Mutating a helical minibinder against an SRPBCC domain protein

The target was an SRPBCC domain-containing protein from a Sphingobacteriales bacterium, possibly just one domain of it. Its site was mostly helical, bordered by loops and strand residues.

Target sequence: MDAQAYTTAVFSKTIAINAPAKLVWAALTEPHLMKQWMSPDNPLEIITDWTIDRPIFMRGSHYDMPFENYGMVLQCQPNVLLSYTHLSSVSNLADVAESYSILSFALAEEEGETMLTFNIRNFPTDAIYRHLAFYWNVTLEVLKRVVEGAVQL

Starting 91-residue minibinder: MEEEEKLVELIERILELLEELKGMDEDEVAEALDEFLEEEQEEVADTEKALVLLREIWTVIFIKFDDAEDKEGGIEEMIRILRRILASKRR

Co-folded model of the target and the binder:
């Protein structure tokens, strides 16, 4: 029995991406670019029109283990702020409000470089916190590499 | 070192770790994974495919770890997957 949900923790990381904010934004919001850093070697379909208060849905697999991610778009300010809620079927939590975490990407461009501040809050359990913290720590590095690789063209 | 060789060596180190995890409880697994992943993330930081593999393995273990009756089954499934990947790279 878990003692309590770990809802007060915040994962936060700021990275520098050597690219203009508009290229970082495209990588965060265009499904074909999102696949390149989120799931380059496994299936991933992202279904959203990025409309505030409308869904963002993902489905794919981790090798032969299918998953679905559910969420709602909270903010979408081009080149500045993207935020949406997140619940993955891999958590085995009920699809209720308390099971969702909130993901946020804030961009600030300085002299052709983008400072990306990513955070996650409202973790439903300690296990989800540990999973998402490592997952996104690695994922942010992959995102940086994918975006910076595109600039060299 | 070529990217392919780094990936093969990473897979081999992950296989060794997975065998060690079989006898561990949740807290021991978490500690062992944290230490391994911190070291490996730095070691393979210049190899995008290795970073992606680390992330996927963490996710699969998370999926299987949540079911205590199936933890060792999940570890064995990941070992099987990684051995298949490794075999394809050798021939």
């Amino acid at each position: 029995m878990d003692a309590q949900a770990y809802t007060t923790a915040v994962f936060s990381k700021t990275i520098a991406i050597n690219a203009p904010a508009k290229l970082v934004w495209a990588a965060l919001t265009e499904p074909h670019l999102m696949k390149q850093w989120m799931s380059p070697d496994n299936p991933l379909e992202i279904i959203t029109d990025w409309t505030i208060d409308r869904p963002i849905f993902m489905r794919g697999s981790h090798y032969d283990m299918p998953f679905e991610n559910y969420g709602m778009v909270l903010q979408c300010q081009p080149n500045v702020l993207l935020s949406y809620t997140h619940l993955s079927s891999v958590s085995n939590l009920a699809d209720v409000a308390e099971s969702y975490s909130i993901l946020s990407f804030a961009l600030a461009e300085e002299e052709g470089e983008t400072m990306l501040t990513f955070n996650i809050r409202n973790f439903p359990t300690d296990a989800i916190y540990r999973h998402l913290a490592f997952y996104w720590n690695v994922t942010l590095e992959v995102l940086k590499r994918v975006v910076e690789g595109a600039v060299q063209l | 070192m070529e990217e392919e060789e780094k990936l093969v060596e990473l897979i081999e180190r992950i296989l060794e770790l997975l065998e060690e995890l079989k006898g561990m409880d949740e807290d021991e697994v978490a500690e062992a994974l944290d230490e391994f992943l911190e070291e490996e993330q730095e070691e393979v930081a210049d190899t995008e495919k290795a970073l992606v593999l680390l992330r996927e393995i963490w996710t699969v273990i998370f999926i299987k770890f949540d079911d205590a009756e199936d933890k060792e089954g999940g570890i064995e499934e990941m070992i099987r997957i990684l051995r298949r990947i490794l075999a394809s790279k050798r021939r």

On the target, a helical stretch presented R130, H131, F134, V138, V142 and R145, with H62, Y63, D64 and M65 alongside. All structures and binding effects here were computed predictions, and none was measured.

In round 1, the predicted binding verdict on Q41M was favorable. Q41, in the binder's second helix, had hydrogen bonded to target N137 and rested against V138. Methionine gave up the bond but lay against target F134, N137 and V138, while binder W58 gained contact with target Y135. A flexible, nonpolar side chain probably suited this largely greasy patch better than an amide. This became the baseline, the design on which further mutations were made.

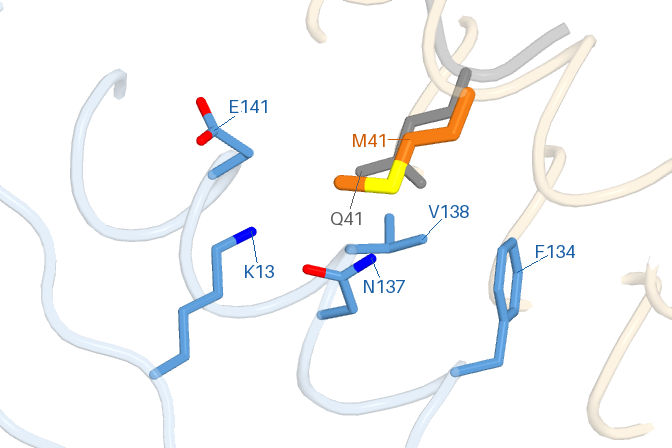
Q41M near target F134, N137 and V138, with the old side chain gray, the new one orange and target residues blue. Each close-up shows one of several predicted models, with close polar atoms joined by dashes; some don't hold up in repeat predictions, and the text doesn't count them.

Judged against that baseline, round 2's M41D and E56N variant had a far looser predicted hold. It could not be placed reliably on the target. Aspartate put a charge where methionine had covered nonpolar surface. In the third helix, E56 had hydrogen bonded to target H62 and leaned on Y63, which the shorter asparagine may have struggled to reach. Either could have been responsible, and both were dropped.

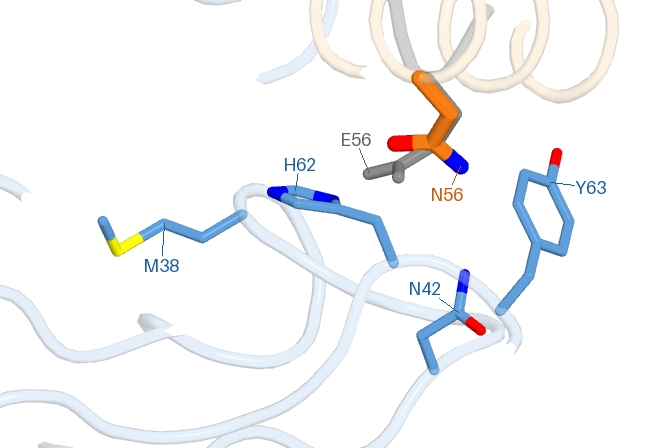
E56N with target M38, N42, H62 and Y63.

Round 3 brought I85M, and predicted binding held about level. Both side chains met target Y63 from the fourth helix, so methionine seemed to offer nothing new. Some packing elsewhere lapsed, including binder I63 against target M65, and the baseline kept I85.

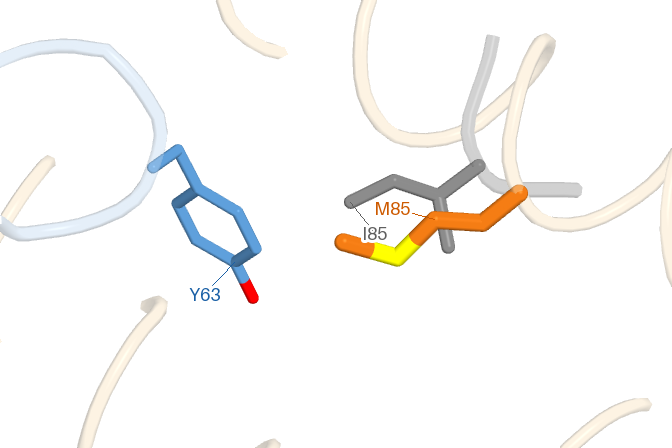
I85M beside target Y63.

For E48L with W58H in round 4, the computed verdict was favorable. Both sat in the third helix. E48 had only grazed target V142, R145 and V146, whereas leucine settled against V142 and R145, plausibly a better match for valine and the aliphatic part of arginine. H58 kept a hydrogen bond to target H131 and packing with H131 and F134, but lacked tryptophan's bond to the H131 backbone and its Y135 contact. Binder L51 also lost target V142. Neither mutation could be credited alone, and both were carried forward.

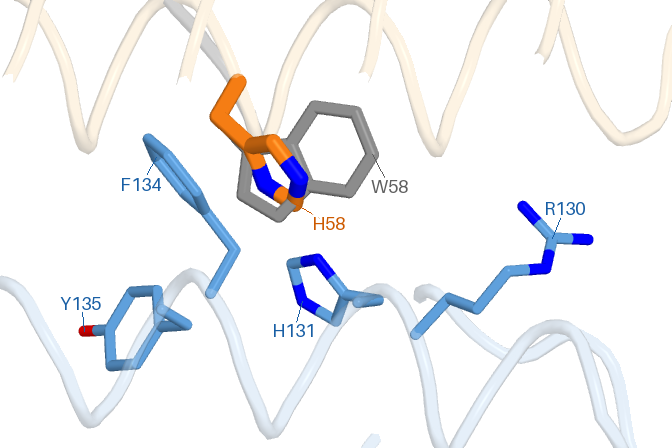
W58H among target R130, H131, F134 and Y135.

With E38P and M41F in round 5, the modelled grip was far looser than the baseline's. Proline kept position 38's contact with target F134 and added V138, but F41 found no lasting partner where methionine had met target N137 and V138. The backbone bond to target R145 also shifted from binder A45 to D46. Proline, which cannot donate a backbone hydrogen bond, may have distorted the second helix, or the rigid phenyl ring may have fitted poorly. The pair was discarded.

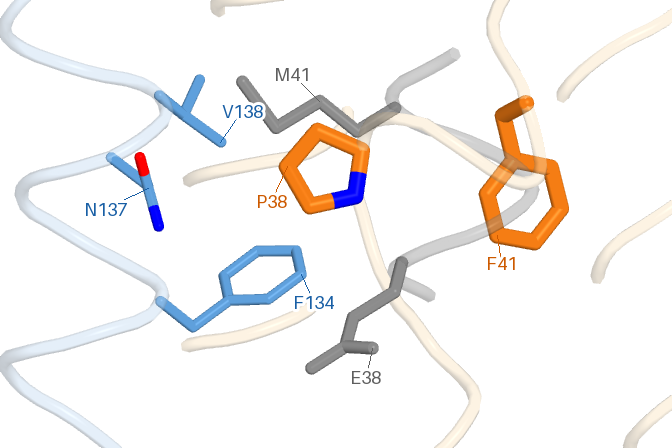
E38P and M41F with target F134, N137 and V138.

Round 6 paired L37K with E56F, and predicted binding worsened greatly. No dependable bound arrangement emerged. Lysine put a charge where the second helix's L37 had covered target F134, and phenylalanine could not reproduce E56's hydrogen bond to target H62. Both were plausible causes, and neither was kept.

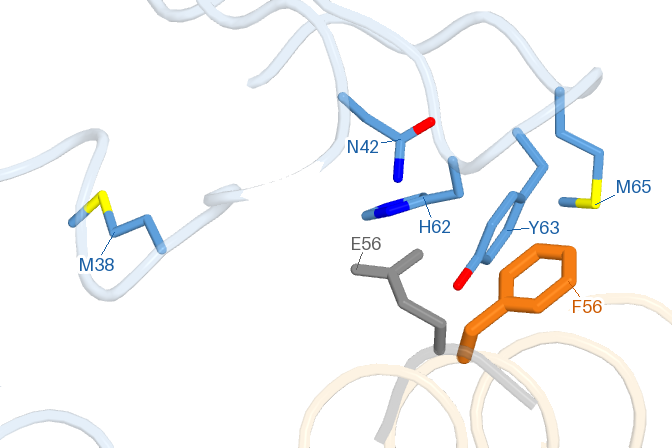
E56F near target N42, H62, Y63 and M65.

Looking at D34N in round 7, the predicted verdict was unfavorable. D34, in the second helix, had brushed target R130, while asparagine made no steady contact. Since the two are similar in size, the likely loss was attraction between opposite charges, which can matter even without close packing. D34 stayed.

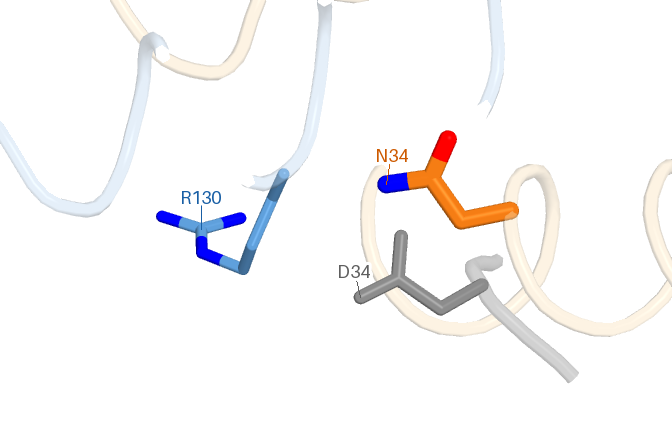
D34N beside target R130.

Against the baseline, round 8's I81V variant was predicted to hold neither more firmly nor more loosely. Shortening this fourth-helix side chain reduced its packing with target M65 to a light touch, apparently at little cost. The baseline retained isoleucine.

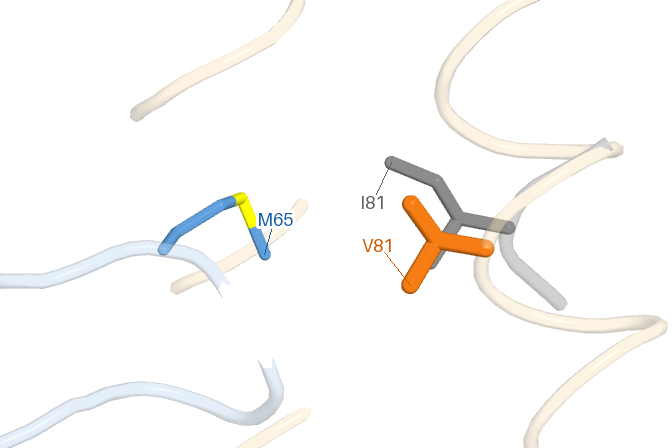
I81V beside target M65.

Round 9 introduced A30T and L37F, and predicted binding improved. Both were in the second helix. Threonine just reached target R130, where alanine had had no regular contact, and F37 met target F134 as leucine had. Pairing two aromatic rings may have improved the fit, but the contacts changed little and the mutations were not separated. Both joined the baseline.

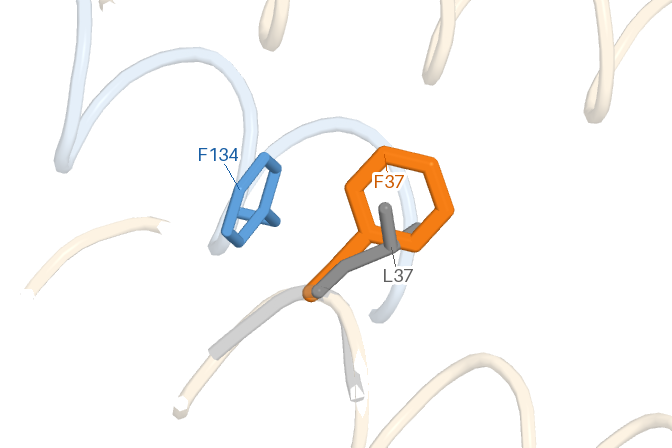
L37F beside target F134.

On H58Q in round 10, the computed verdict was neutral. Glutamine reproduced histidine's hydrogen bond to target H131 and its packing with H131 and F134, suggesting that a ring was unnecessary if a polar group could reach the same partner. H58 remained.

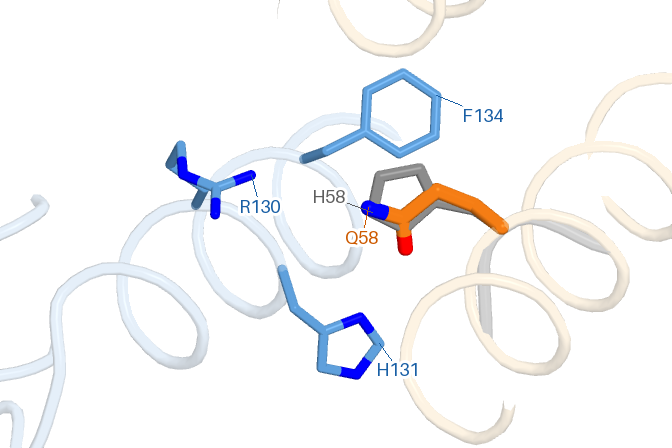
H58Q with target R130, H131 and F134.

Compared with the baseline, round 11's D46W variant had a looser predicted hold. From the loop between the second and third helices, both residues only skimmed target R145, so the contacts did not explain the drop. Losing a negative charge near arginine was one possibility. The mutation was left out.

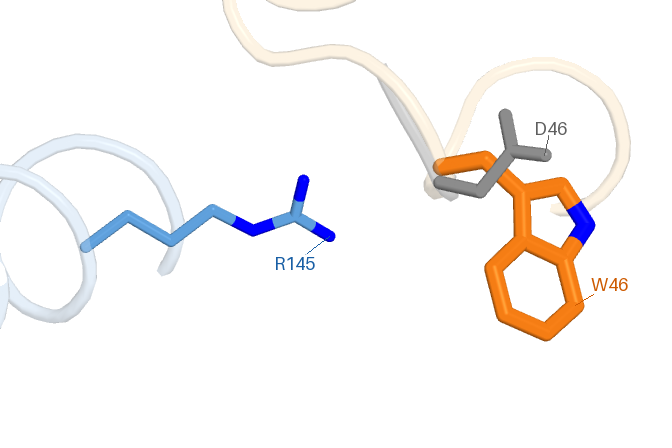
D46W near target R145.

Round 12 combined F37H and L54D, and modelled binding fell sharply. The complex could not be predicted with confidence. Binder F37 and the third helix's L54 had both pressed against target F134, so making them polar probably spoiled the hydrophobic cover over that ring. The baseline was unchanged.

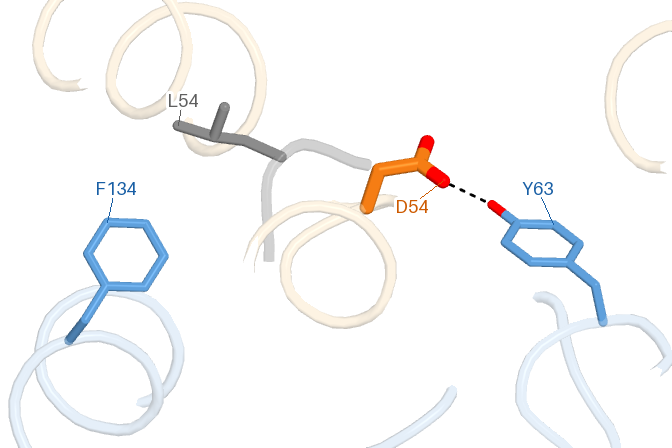
L54D with target Y63 and F134.

For M41Y with R84K in round 13, the predicted verdict was neutral. Tyrosine kept only target V138 among methionine's partners, while lysine preserved the fourth helix's salt bridge to target D64. Binder R55 lost its packing with target M38, and binder E56 its bond to target N42. Retaining the charge and some nonpolar contact may have sufficed, but neither mutation was adopted.

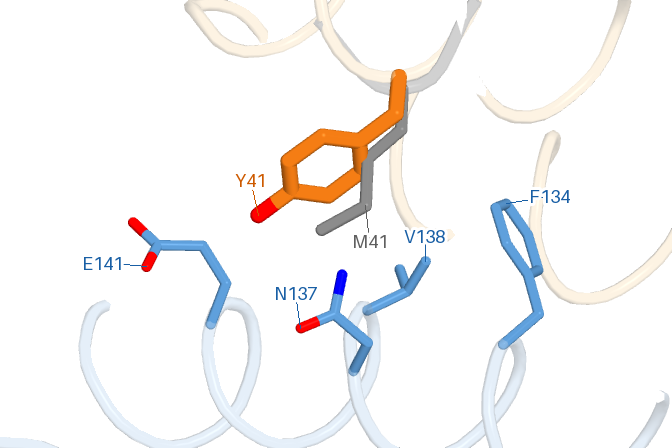
M41Y among target F134, N137, V138 and E141.

With H58I and I81L in round 14, the expected hold was far looser than the baseline's. I58 still touched target F134 but lost both the hydrogen bond and the packing with H131, while position 81 switched from target M65 to Y63. Elsewhere, binder D34 lost a salt bridge to target R130, and binder L48 and L54 came away from target R145 and F134, respectively. Losing the polar link at 58 was a plausible cause, though I81L could have contributed. Both were rejected.

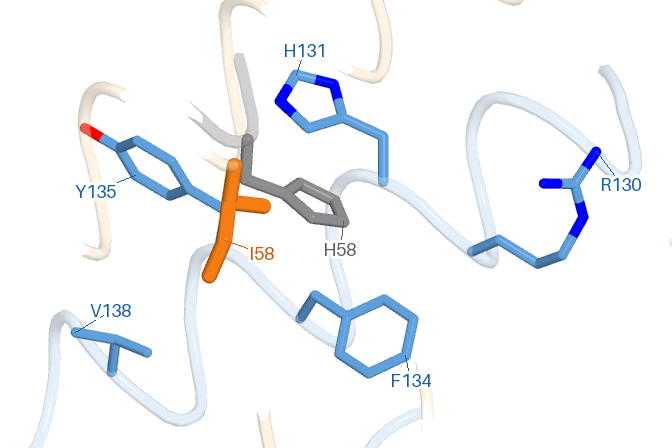
H58I near target H131, F134 and Y135.

Round 15 tried I85E, and predicted binding stayed about the same. Glutamate still lay against target Y63, presumably through its methylene groups. Binder E56 and I81 gained packing with target H62 and Y63, respectively, while binder R55 and I63 lost theirs with target M38 and M65. Position 85 appeared tolerant even of charge, but I85 stayed.

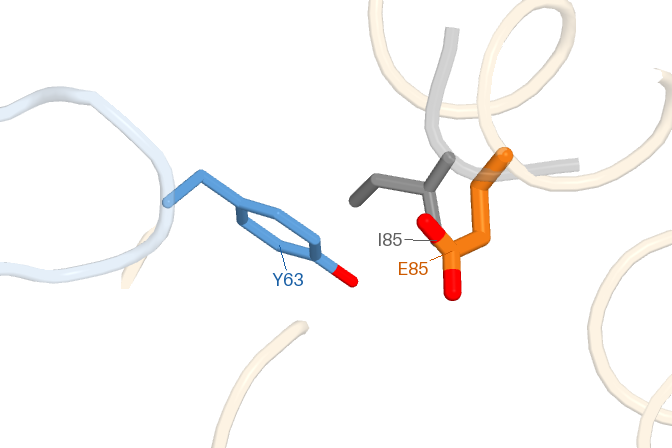
I85E beside target Y63.

Looking at H58M in round 16, the computed verdict was unfavorable. Methionine kept contact with target H131 and F134 but made no hydrogen bond, and binder F62 lost target V90 and S91. Since similarly sized glutamine had been tolerated, the bond to H131 was the likeliest difference. Histidine was retained.

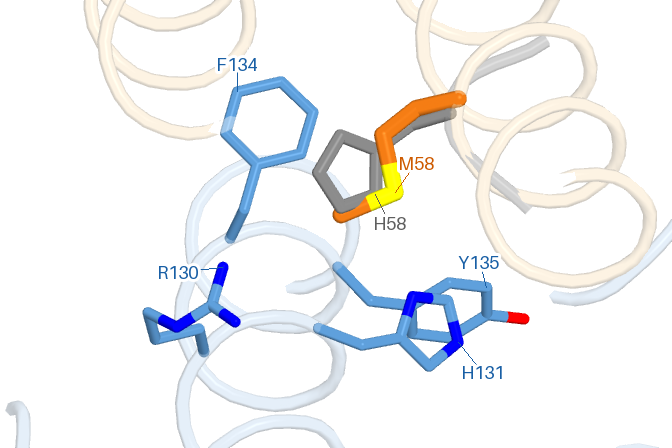
H58M with target R130, H131, F134 and Y135.

Judged against the baseline, round 17's A45G and L54E variant had a far looser predicted grip. Loop residue A45's backbone bond to target R145 disappeared, and binder D46 engaged that arginine instead, with a backbone bond and a salt bridge. E54 still met target F134, but binder F37 no longer did, and binder D34 and M41 lost their links to target R130 and N137, respectively. A carboxylate beside the phenyl ring, a more flexible loop, or both may have unsettled the interface. Neither mutation was kept.

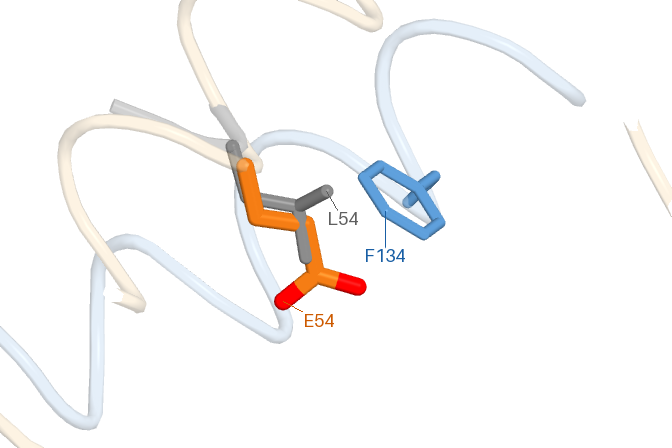
L54E beside target F134.

The best design overall was the baseline from round 9, carrying A30T, L37F, Q41M, E48L and W58H. It was predicted to bind far better than the start, with a confidently modelled interface.

Final sequence: MEEEEKLVELIERILELLEELKGMDEDEVTEALDEFFEEEMEEVADTLKALVLLREIHTVIFIKFDDAEDKEGGIEEMIRILRRILASKRR

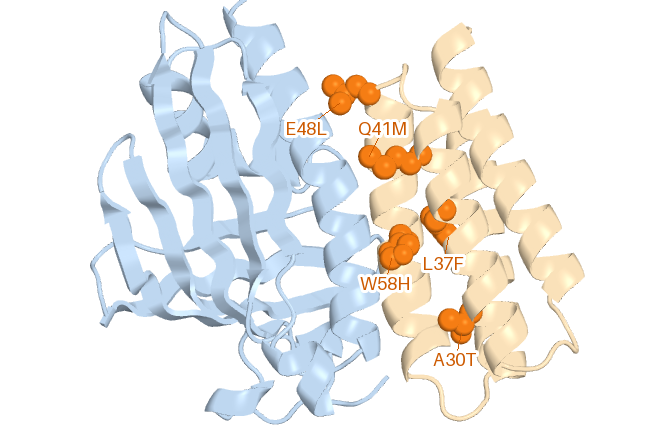
The whole final complex, with the target pale blue, the binder pale orange and side chains that differ from the start as orange spheres.

Taken together, the predictions favored nonpolar cover along target F134, V138 and V142, supplied by binder F37, M41, L48, L51, V52 and L54. Beside it, they favored a hydrogen bonding side chain at 58, histidine or glutamine, for target H131, and an acid at 34 for target R130. Binder R55 bonded to target T139 and the W37 and M38 backbone, and binder F62 nestled among target V90, S91, A127, I128 and H131, though neither was varied. Binder E56 bonded to target N42 and H62, and either arginine or lysine at 84 paired with target D64. Position 85 tolerated variety, and 81 accepted valine.

The predictions disfavored neutralizing binder D34, putting tryptophan at 46, or making 58 purely nonpolar. They also argued against charges at 37, 41 or 54, histidine at 37, proline at 38, phenylalanine at 41, glycine at 45 and replacing E56, although those warnings came only from paired mutations.